Nanobody variants against ferrous iron transport protein A

The target is ferrous iron transport protein A from Eubacteriales.

Target sequence: MKENLHATKKANALCDLKKGQFGCVNGLDSSEGMNRRLQDIGLIEGTTVECVQLSPGGELAAYLVRGAVMALRTEDAAKVYINKM

Starting nanobody, numbered sequentially along the chain: QVQLQESGGGLVQAGGSLRLSCVASGRITDNDVMVWFRQAPGKERKFVAAILAGDTTYAESVKGRFTISRDNAKNTVHLQMNSLKPEDTAVYYCHSVDLDTEKDYWGKGTQVTVSS

Here is the predicted structure of the unmutated complex.
């Protein structure tokens, strides 16, 4: 069985998590400096993250990562790839 | 710069209740996520609850027993802990995350000890 039939099947991004959903980090696609900062606070491949809060406008979300909560804007969270759990 | 100070910890028998408070010294608004964490000796720090404006989130282990709330008039966040169990014994930390600057702050913690 080959993978899916559509070229557009792709891993979800962190911003796709709704409140209470979990994902496992699969990669980062930001600038080199931003990627390093995200990795320093625990957003590395294999790390479980949970979306714990969404702003009312949906422009930001708070994520639980390894015992800390961090805020990311949607455009930044879109560059953190995950597998939904 | 925000400074956070927890209070309200102590020794309580199982089944009892405690109310923790976290007073912020800087400006805390409805754009700040306020969070409680706890850490038992020799264990990793664990998430307890978060509030953003009026929207709350709880760890599964405390749902139905703990309630996070915010008192805007006093610039304070509370954790009402009911039906306490010995497993709730830990240092409880207040944590804030500023959604505008993405900076975060931690309090020094308050000890909660639940005896059998």
């Amino acid at each position: 069985m080959k993978e899916n039939l559509h070229a557009t099947k792709k891993a979800n991004a962190l911003c796709d998590l709704k409140k209470g959903q979990f994902g496992c980090v699969n990669g980062l696609d930001s600038s080199e400096g931003m990627n390093r900062r995200l990795q320093d606070i625990g957003l590395i491949e294999g790390t479980t993250v949970e979306c714990v809060q969404l702003s009312p406008g949906g422009e930001l979300a708070a994520y639980l990562v390894r015992g800390a909560v961090m805020a990311l804007r949607t455009e930044d969270a879109a560059k953190v790839y995950i597998n939904k759990m | 710069q925000v400074q956070l100070q927890e209070s309200g910890g102590g020794l309580v028998q199982a089944g009892g209740s405690l109310r923790l408070s976290c007073v912020a010294s800087g400006r805390i608004t409805d754009n700040d996520v306020m969070v409680w964490f706890r850490q038992a000796p020799g264990k990793e720090r664990k998430f307890v609850a978060a509030i953003l404006a009026g929207d709350t989130t709880y760890a599964e282990s405390v749902k139905g027993r703990f309630t996070i709330s915010r008192d805007n008039a006093k610039n304070t966040v509370h954790l009402q802990m009911n039906s306490l169990k010995p497993e709730d014994t830990a240092v409880y930390y207040c944590h804030s995350v500023d959604l505008d600057t993405e900076k975060d702050y931690w309090g020094k913690g308050t000890q909660v000890t639940v005896s059998s």

Every structure and binding outcome here is a computed prediction, and nothing has been measured.

1. Val33Ala/Thr57Gly/Asp100Glu alters all three CDRs of the starting design, the first parent. Thr57 hydrogen-bonds to target Lys19, Gln53 and the Val52 backbone. Val33 grazes target Gln53 and Ala62, and Asp100 grazes target Arg73. The variant's predicted grip on the target loosens. No reliable pose emerges. Losing the Thr57 hydroxyl is a plausible cause, though the mutations are not tested separately.

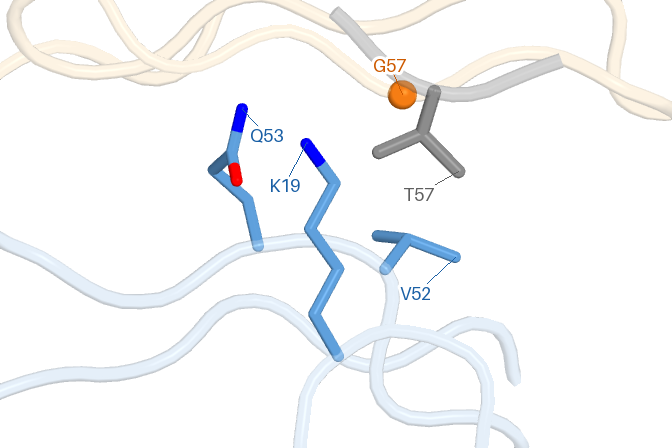
Thr57Gly near target Lys19, Val52 and Gln53, with the old side chain in gray, the new in orange and target residues in blue. Only one of the repeated predictions is pictured each time, with dashes for its possible hydrogen bonds; some don't hold up in repeat predictions, and the text doesn't count them.

2. Val33Tyr/Asp55Asn/Thr57Gly/Leu99Val revisits positions 33 and 57. It also replaces CDR2 Asp55, which forms a salt bridge with target Lys19, and CDR3 Leu99, which rests on target Ala71. Relative to the parent, the set is predicted to disfavor complex formation. Its placement is uncertain. Asparagine lacks a charge and glycine a side chain, so the polar network around target Lys19 may suffer twice.

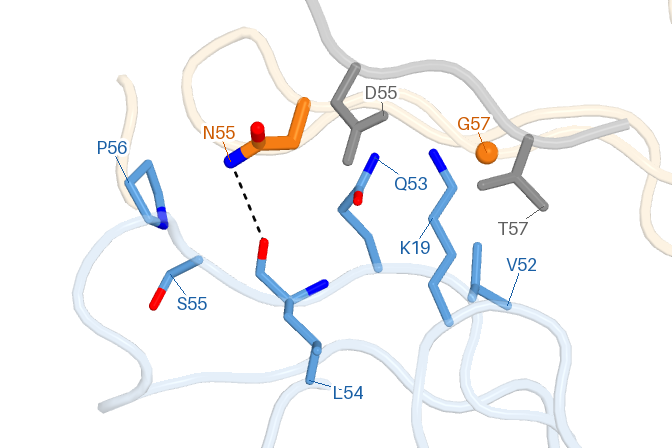
Asp55Asn/Thr57Gly with target Lys19 and the stretch from Val52 to Pro56.

3. Ile51Phe/Asp55Glu changes two CDR2 residues. Ile51 only brushes target Gln53, while Asp55 bonds to it through its own backbone and pairs with target Lys19. On predicted binding, the advantage goes to the parent. The variant finds no convincing pose. Glutamate keeps the charge, so its extra length or the bulk of phenylalanine may be responsible.

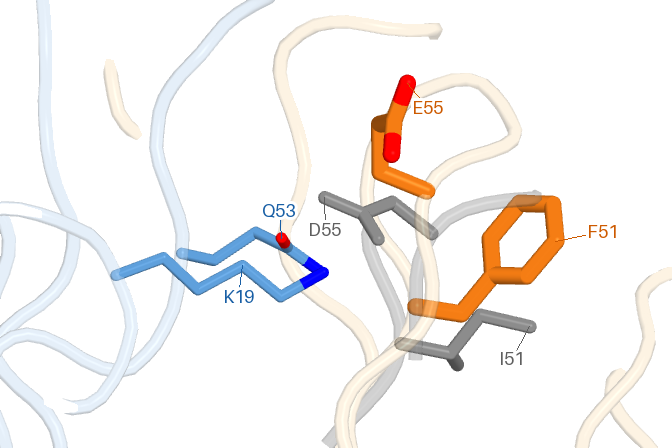
Asp55Glu/Ile51Phe beside target Lys19 and Gln53.

4. Thr56Ser removes a methyl group from a CDR2 residue whose backbone hydrogen-bonds to target Lys19. The mutation leaves the modelled complex about as stable as before, and the parent stays. Ser56 makes the same bond. A main-chain contact probably has little use for the methyl.

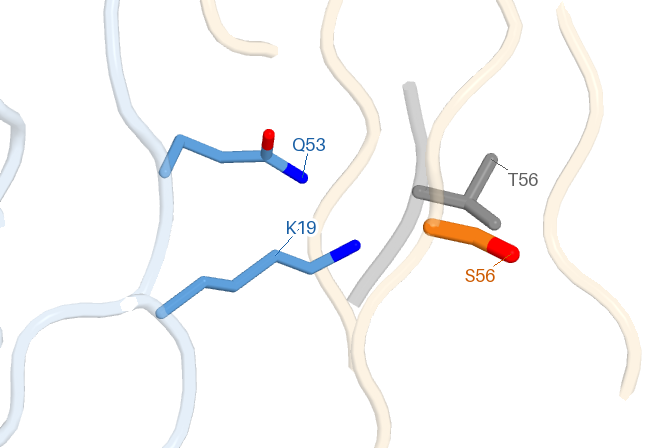
Thr56Ser near target Lys19 and Gln53.

5. Thr56Asp/Thr57Phe/Leu99Glu replaces both CDR2 threonines that bond to target Lys19, along with the leucine on target Ala71. With these mutations, predicted affinity falls. The binder cannot be placed with confidence. Phenylalanine cannot reproduce the hydroxyl bonds of Thr57, and glutamate brings charge to a nonpolar contact, so several explanations are open.

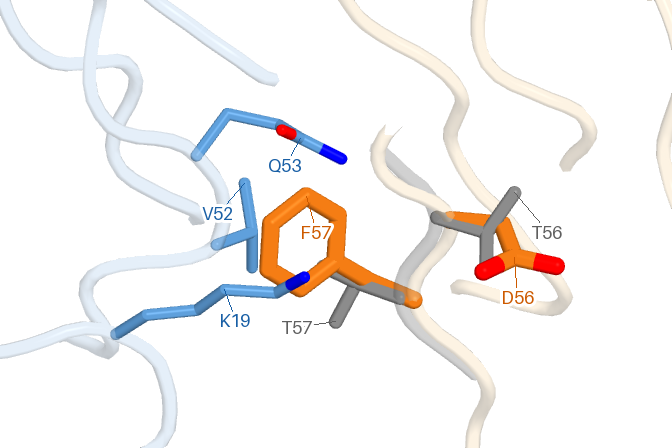
Thr57Phe/Thr56Asp laid onto the parent's pose, with target Lys19, Val52 and Gln53.

6. Ala50Gln/Asp55Glu/Glu102Trp lengthens the partner of target Lys19 and enlarges Ala50, which lies at the edge of target Gln53. CDR3 Glu102 sits near the like-charged target Asp76. As a result of the mutations, computed affinity decreases. No dependable pose is found. Any relief of charge repulsion may be outweighed by fitting three larger side chains.

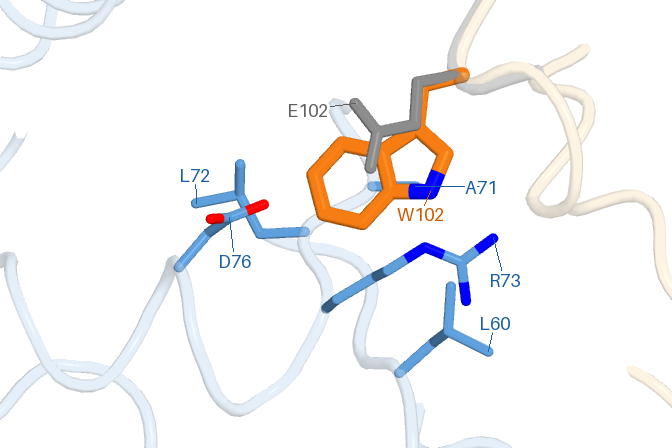
Glu102Trp overlaid on the parent's pose, near target Leu60, Ala71, Leu72, Arg73 and Asp76.

7. Leu99Met replaces the branched CDR3 side chain on target Ala71 with an unbranched one. The variant's modelled grip tightens, and it becomes the parent. Met99 keeps that contact and also reaches target Leu60, Ala61 and Ala62. Binder His95 trades packing against target Ala68 for a hydrogen bond to the target Val69 backbone. The longer, flexible methionine probably covers this nonpolar strand surface better than leucine can.

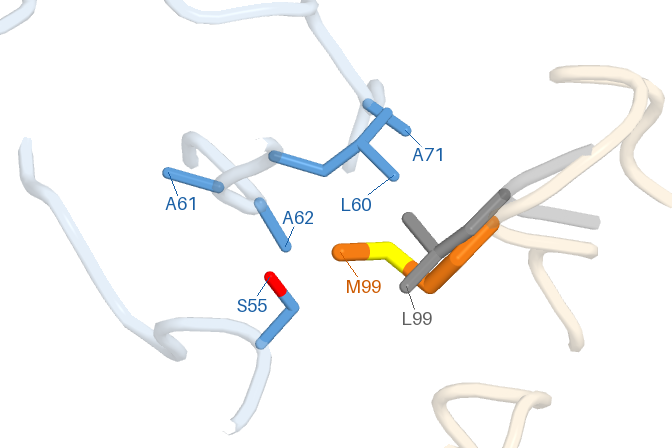
Leu99Met among target Ser55, Leu60, Ala61, Ala62 and Ala71.

8. Ala53Ile/Asp100Arg changes a CDR2 and a CDR3 residue, neither in steady contact with the target in this parent. The pair is predicted to leave complex formation essentially unaffected and is not kept. Ile53 packs against target Pro56, while Arg100 finds no lasting partner. The added nonpolar contact may be too peripheral to matter here.

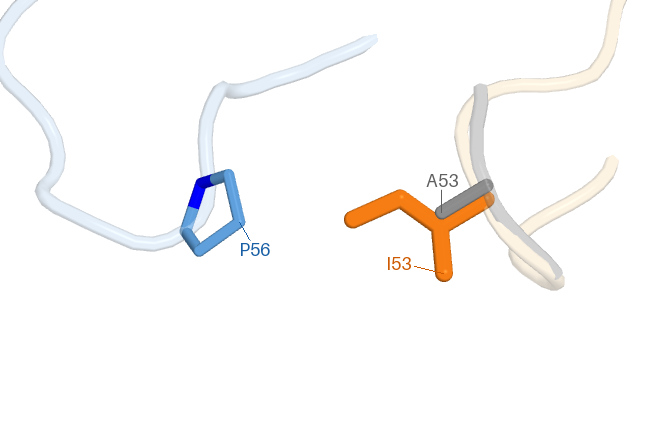
Ala53Ile beside target Pro56.

9. Leu52Ile/Asp55Trp alters the CDR2 leucine lying against target Gln53 and the aspartate paired with target Lys19. Predicted binding favors the parent by a wide margin. The variant has no well-defined pose. Tryptophan removes the salt bridge and adds a large ring, a likely cost, although isoleucine's branching close to the backbone could also contribute.

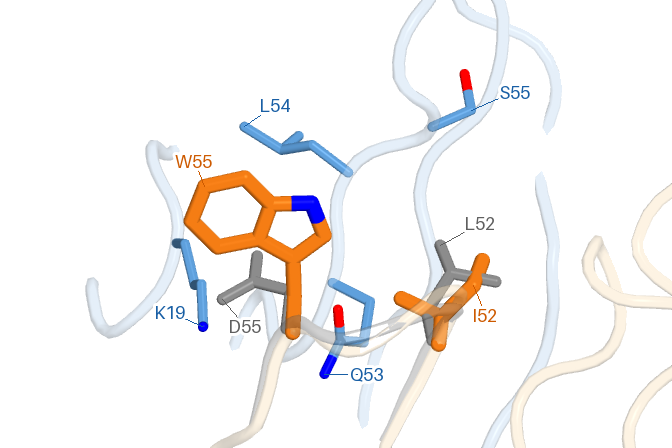
Asp55Trp/Leu52Ile placed on the parent's pose, with target Lys19, Gln53, Leu54 and Ser55.

10. Val33Leu/Asp100Arg/Glu102Asp combines a CDR1 mutation with two in CDR3. Val33 skims target Gln53 and Ala62, Asp100 has no steady partner, and Glu102 lies against target Ala71 near Asp76. The computed stability of the complex is about unchanged, so the parent stays. Leu33 packs against target Gln53, and Arg100 grazes target Leu60 and Arg73. Asp102 contacts target Met70 and Ala71, hydrogen-bonding to the latter's backbone. Losses may offset these gains: binder Val35 and His95 lose contacts with target Val69, and Asp55 loses its packing against target Lys19.

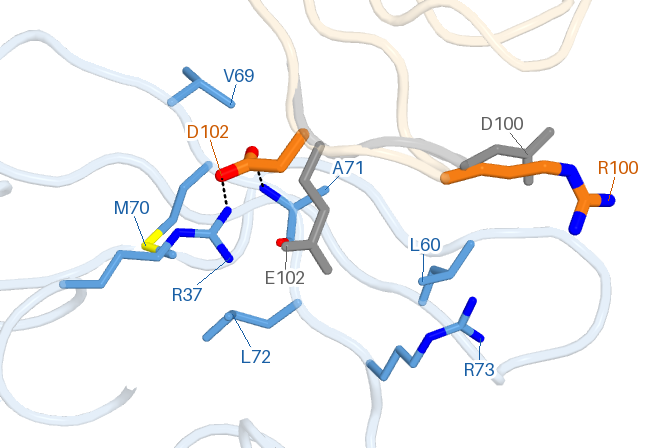
Glu102Asp/Asp100Arg with target Arg37, Leu60 and the stretch from Val69 to Arg73.

11. Ile51Phe/Leu52Thr/Thr56Val/Glu102Asp shortens the acid on target Ala71 and changes three CDR2 residues. Ile51 and Leu52 adjoin target Gln53, and the Thr56 backbone bonds to target Lys19. With this set, predicted affinity falls sharply. The pose is unresolved. Asp102 is tolerated in variant 10, so suspicion falls on the CDR2 mutations.

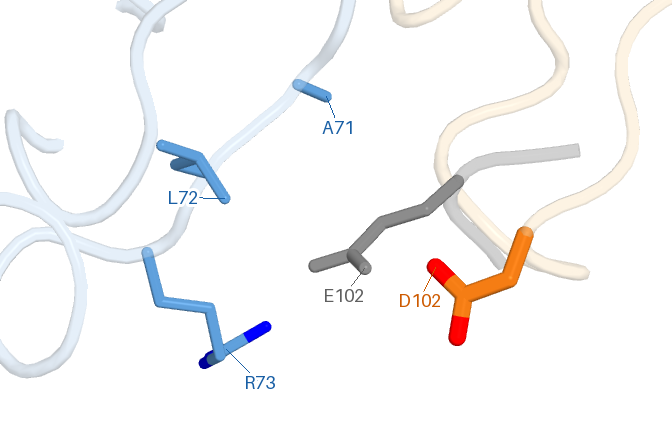
Glu102Asp superposed on the parent's pose, near target Ala71, Leu72 and Arg73.

12. Ile51Leu/Leu52Phe keeps both residues hydrophobic. Ile51 makes marginal contact with target Gln53, and Leu52 sits against it. As a result of the pair, expected affinity decreases steeply. No trustworthy pose is obtained. This part of CDR2 seems to need a particular shape as well as nonpolar character, though neither mutation is isolated.

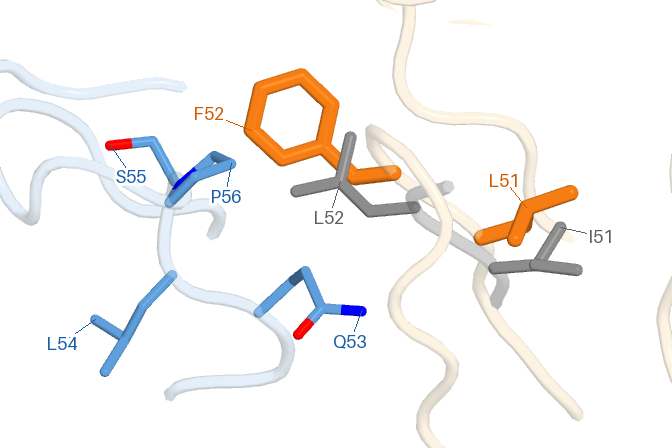
Leu52Phe/Ile51Leu beside target Gln53, Leu54, Ser55 and Pro56.

13. Val33Leu/Glu102Asp/Asp104Gln again changes the valine near target Gln53 and the glutamate on target Ala71. CDR3 Asp104 has no steady target contact. The predicted grip tightens, and this variant becomes the parent. Leu33 packs against target Gln53, while Asp102 and Gln104 hydrogen-bond to the backbone of target Ala71 and Val69, respectively. Binder Val35 and His95 lose contacts with target Val69, and Phe37 with target Ala68. Comparison with variant 10 suggests that Gln104 helps, perhaps by replacing the His95 bond, but the two variants also differ at position 100.

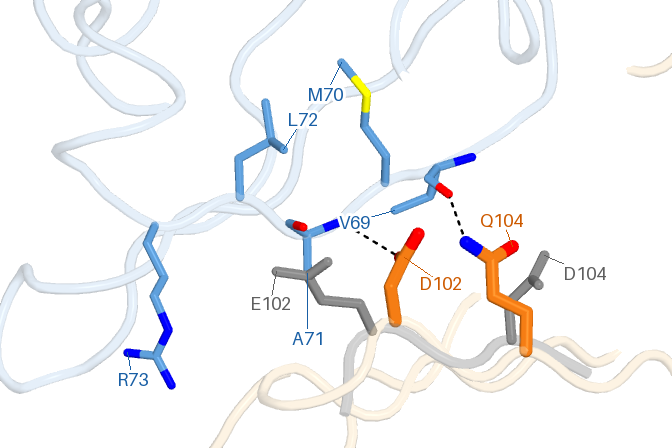
Glu102Asp/Asp104Gln along the target stretch from Val69 to Arg73.

14. Asn31Asp/Asp100Arg changes a CDR1 residue with no steady target contact and a CDR3 residue that now brushes target Leu60 and Arg73. Relative to the parent, the pair is predicted to favor complex formation, and both mutations are carried forward. Asp31 finds no stable partner, and Arg100 only grazes the same two residues. The contacts do not explain the gain, and Arg100 brings no net benefit in variants 8 and 10.

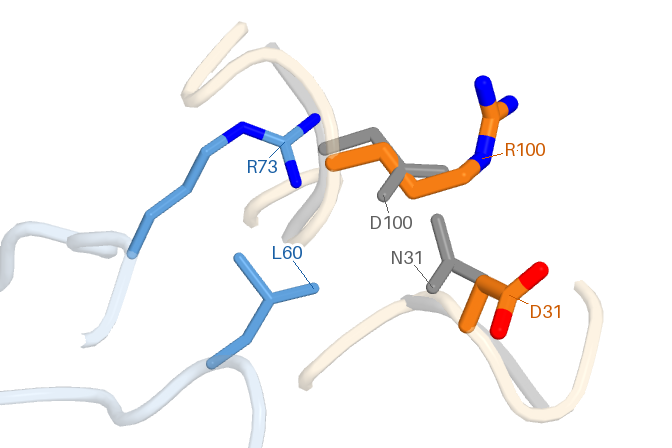
Asp100Arg/Asn31Asp, with target Leu60 and Arg73.

15. Leu33Lys/Ala50Val/Leu52Val/Asp102Asn alters three residues around target Gln53. It also neutralizes Asp102, which in this parent forms a salt bridge with Arg37 on a target helix and bonds to the target Ala71 backbone. In predicted binding, the parent has a large advantage. The variant cannot be positioned reliably. Losing the salt bridge and disturbing the packing around target Gln53 are both plausible causes.

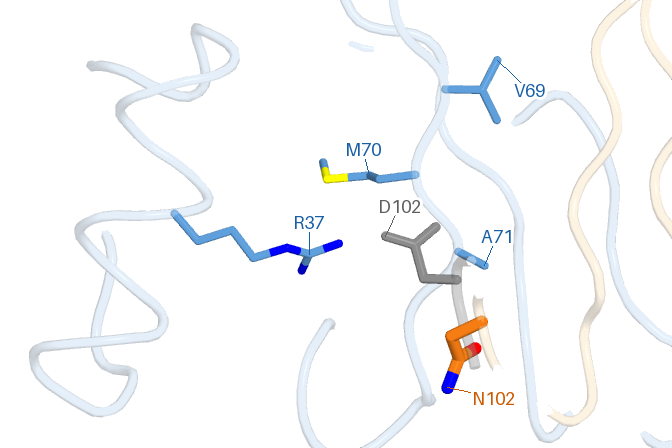
Asp102Asn laid onto the parent's pose, with target Arg37, Val69, Met70 and Ala71.

16. Ile51Arg/Thr56Ile/Met99Gln/Gln104Gly spans CDR2 and CDR3. Ile51 grazes target Gln53, and the Thr56 backbone bonds to target Lys19. Met99 covers target Leu60, Ala61, Ala62 and Ala71, and Gln104 bonds to the target Val69 backbone. The set strongly destabilizes the modelled complex. No credible pose remains. A polar amide probably suits the methionine's patch poorly, and glycine has no side chain to bond with, though the CDR2 mutations may share the cost.

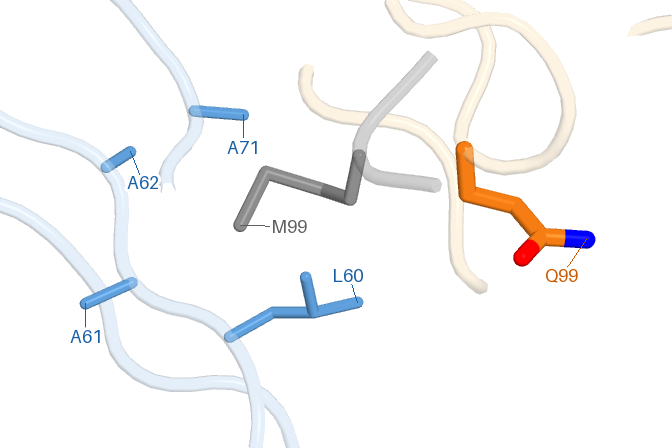
Met99Gln overlaid on the parent's pose, among target Leu60, Ala61, Ala62 and Ala71.

17. Ala53Ile/Thr56Pro/Thr57Ser/Asp98Asn falls mostly in CDR2. Ala53 has no steady partner, the Thr56 backbone bonds to target Lys19, and Thr57 now bonds to target Gln53 and the Val52 backbone. CDR3 Asp98 skims target Ala71. With these mutations, predicted affinity rises, giving a new parent. Ile53 packs against target Pro56, binder Pro56 keeps the backbone bond, and Ser57 retains only the bond to target Val52. Asn98 remains peripheral. Binder Phe47 reaches target Val52, and Arg100 gains a salt bridge with target Glu59 and packing against Leu60. Met99 and Asp102 stop packing against target Ala71. Proline may stiffen CDR2 and help the interface resettle, but no single mutation can be credited.

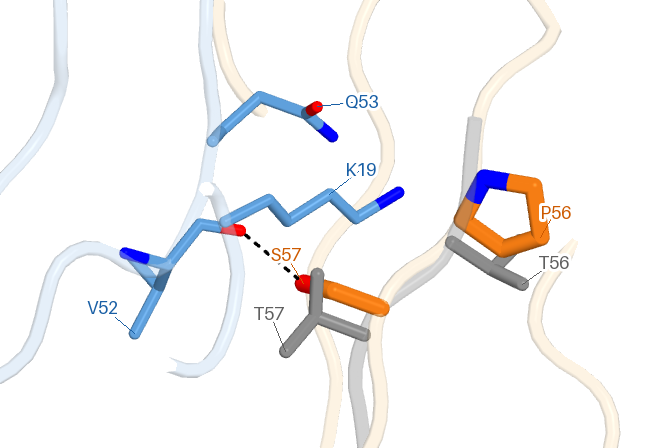
Thr57Ser/Thr56Pro near target Lys19, Val52 and Gln53.

18. Asp102Glu adds a methylene to the acid that engages target Arg37 and the Ala71 backbone. As a result, computed affinity decreases, and the parent stays. Glu102 keeps the salt bridge but loses the backbone bond, while binder Phe37 regains contact with target Ala68. The shorter aspartate appears better sized to reach both partners at once.

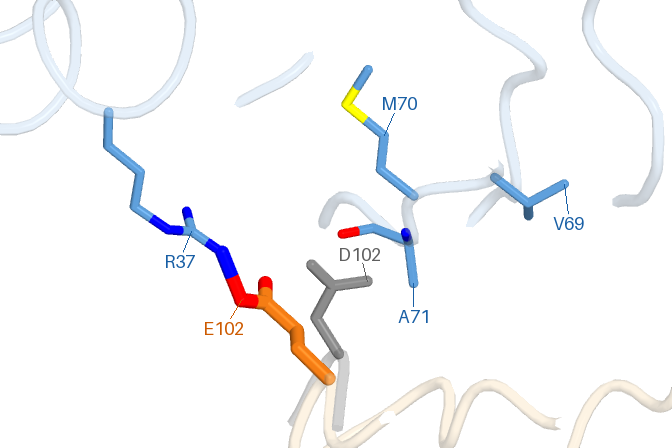
Asp102Glu with target Arg37, Val69, Met70 and Ala71.

19. Pro56Asp replaces the CDR2 proline whose backbone bonds to target Lys19. The variant's predicted grip loosens. Asp56 keeps the bond, so the contacts do not account for the loss. Threonine and serine are interchangeable here in variant 4, which leaves proline's rigidity, or the cost of a second acid beside binder Asp55, as possible reasons.

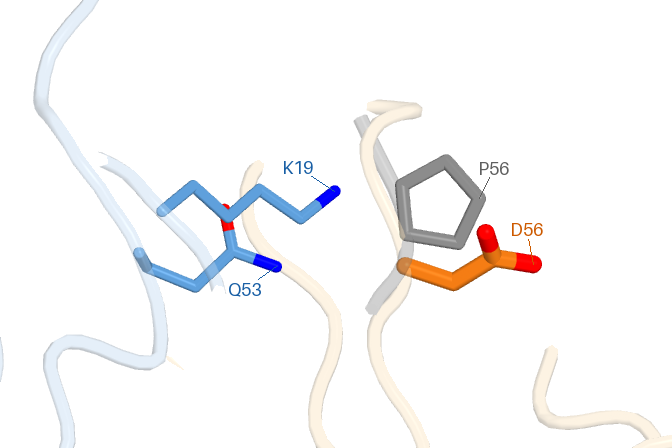
Pro56Asp near target Lys19 and Gln53.

The best design overall is variant 17, which accumulates the mutations of variants 7, 13, 14 and 17. It is predicted to bind far better than the starting design, with a confidently modelled interface.

Final sequence: QVQLQESGGGLVQAGGSLRLSCVASGRITDDDLMVWFRQAPGKERKFVAAILIGDPSYAESVKGRFTISRDNAKNTVHLQMNSLKPEDTAVYYCHSVNMRTDKQYWGKGTQVTVSS

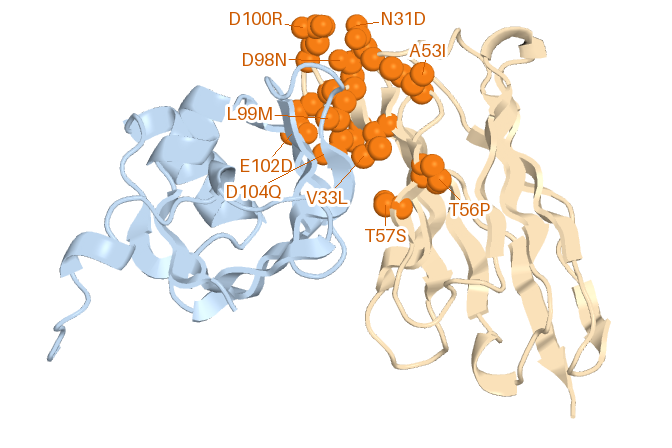
The whole final complex, with the target in pale blue, the binder in pale orange and side chains that differ from the start as orange spheres.

The predictions favor a binder that covers the target's nonpolar strand surface and anchors polar groups around it. Framework Phe37 and Phe47, with CDR3 Val97, together cover target Val52, Leu64, Gly67 and Val69, though none of the three is varied. Position 99 favors a long, flexible hydrophobic side chain, with methionine reaching target Leu60, Ala61 and Ala62. Position 102 favors a short acid that engages both target Arg37 and the Ala71 backbone. Gln104 bonds to the target Val69 backbone and Arg100 pairs with target Glu59, although neither is tested alone.

On the CDR2 side, the favored arrangement has Asp55 paired with target Lys19, proline at 56, and a small hydroxyl side chain at 57 for the target Val52 backbone. Binder Leu33 and Leu52 pack against target Gln53, and Ile53 against target Pro56.

The clearest things to avoid in this design are glutamate at binder position 102 and aspartate at 56, each predicted to weaken binding on its own. Every variant that changes binder positions 50, 51, 52 or 55, removes the hydroxyl at 57, or puts a polar residue at 99 also fares worse in the predictions, but always with other mutations present, so those warnings are less certain.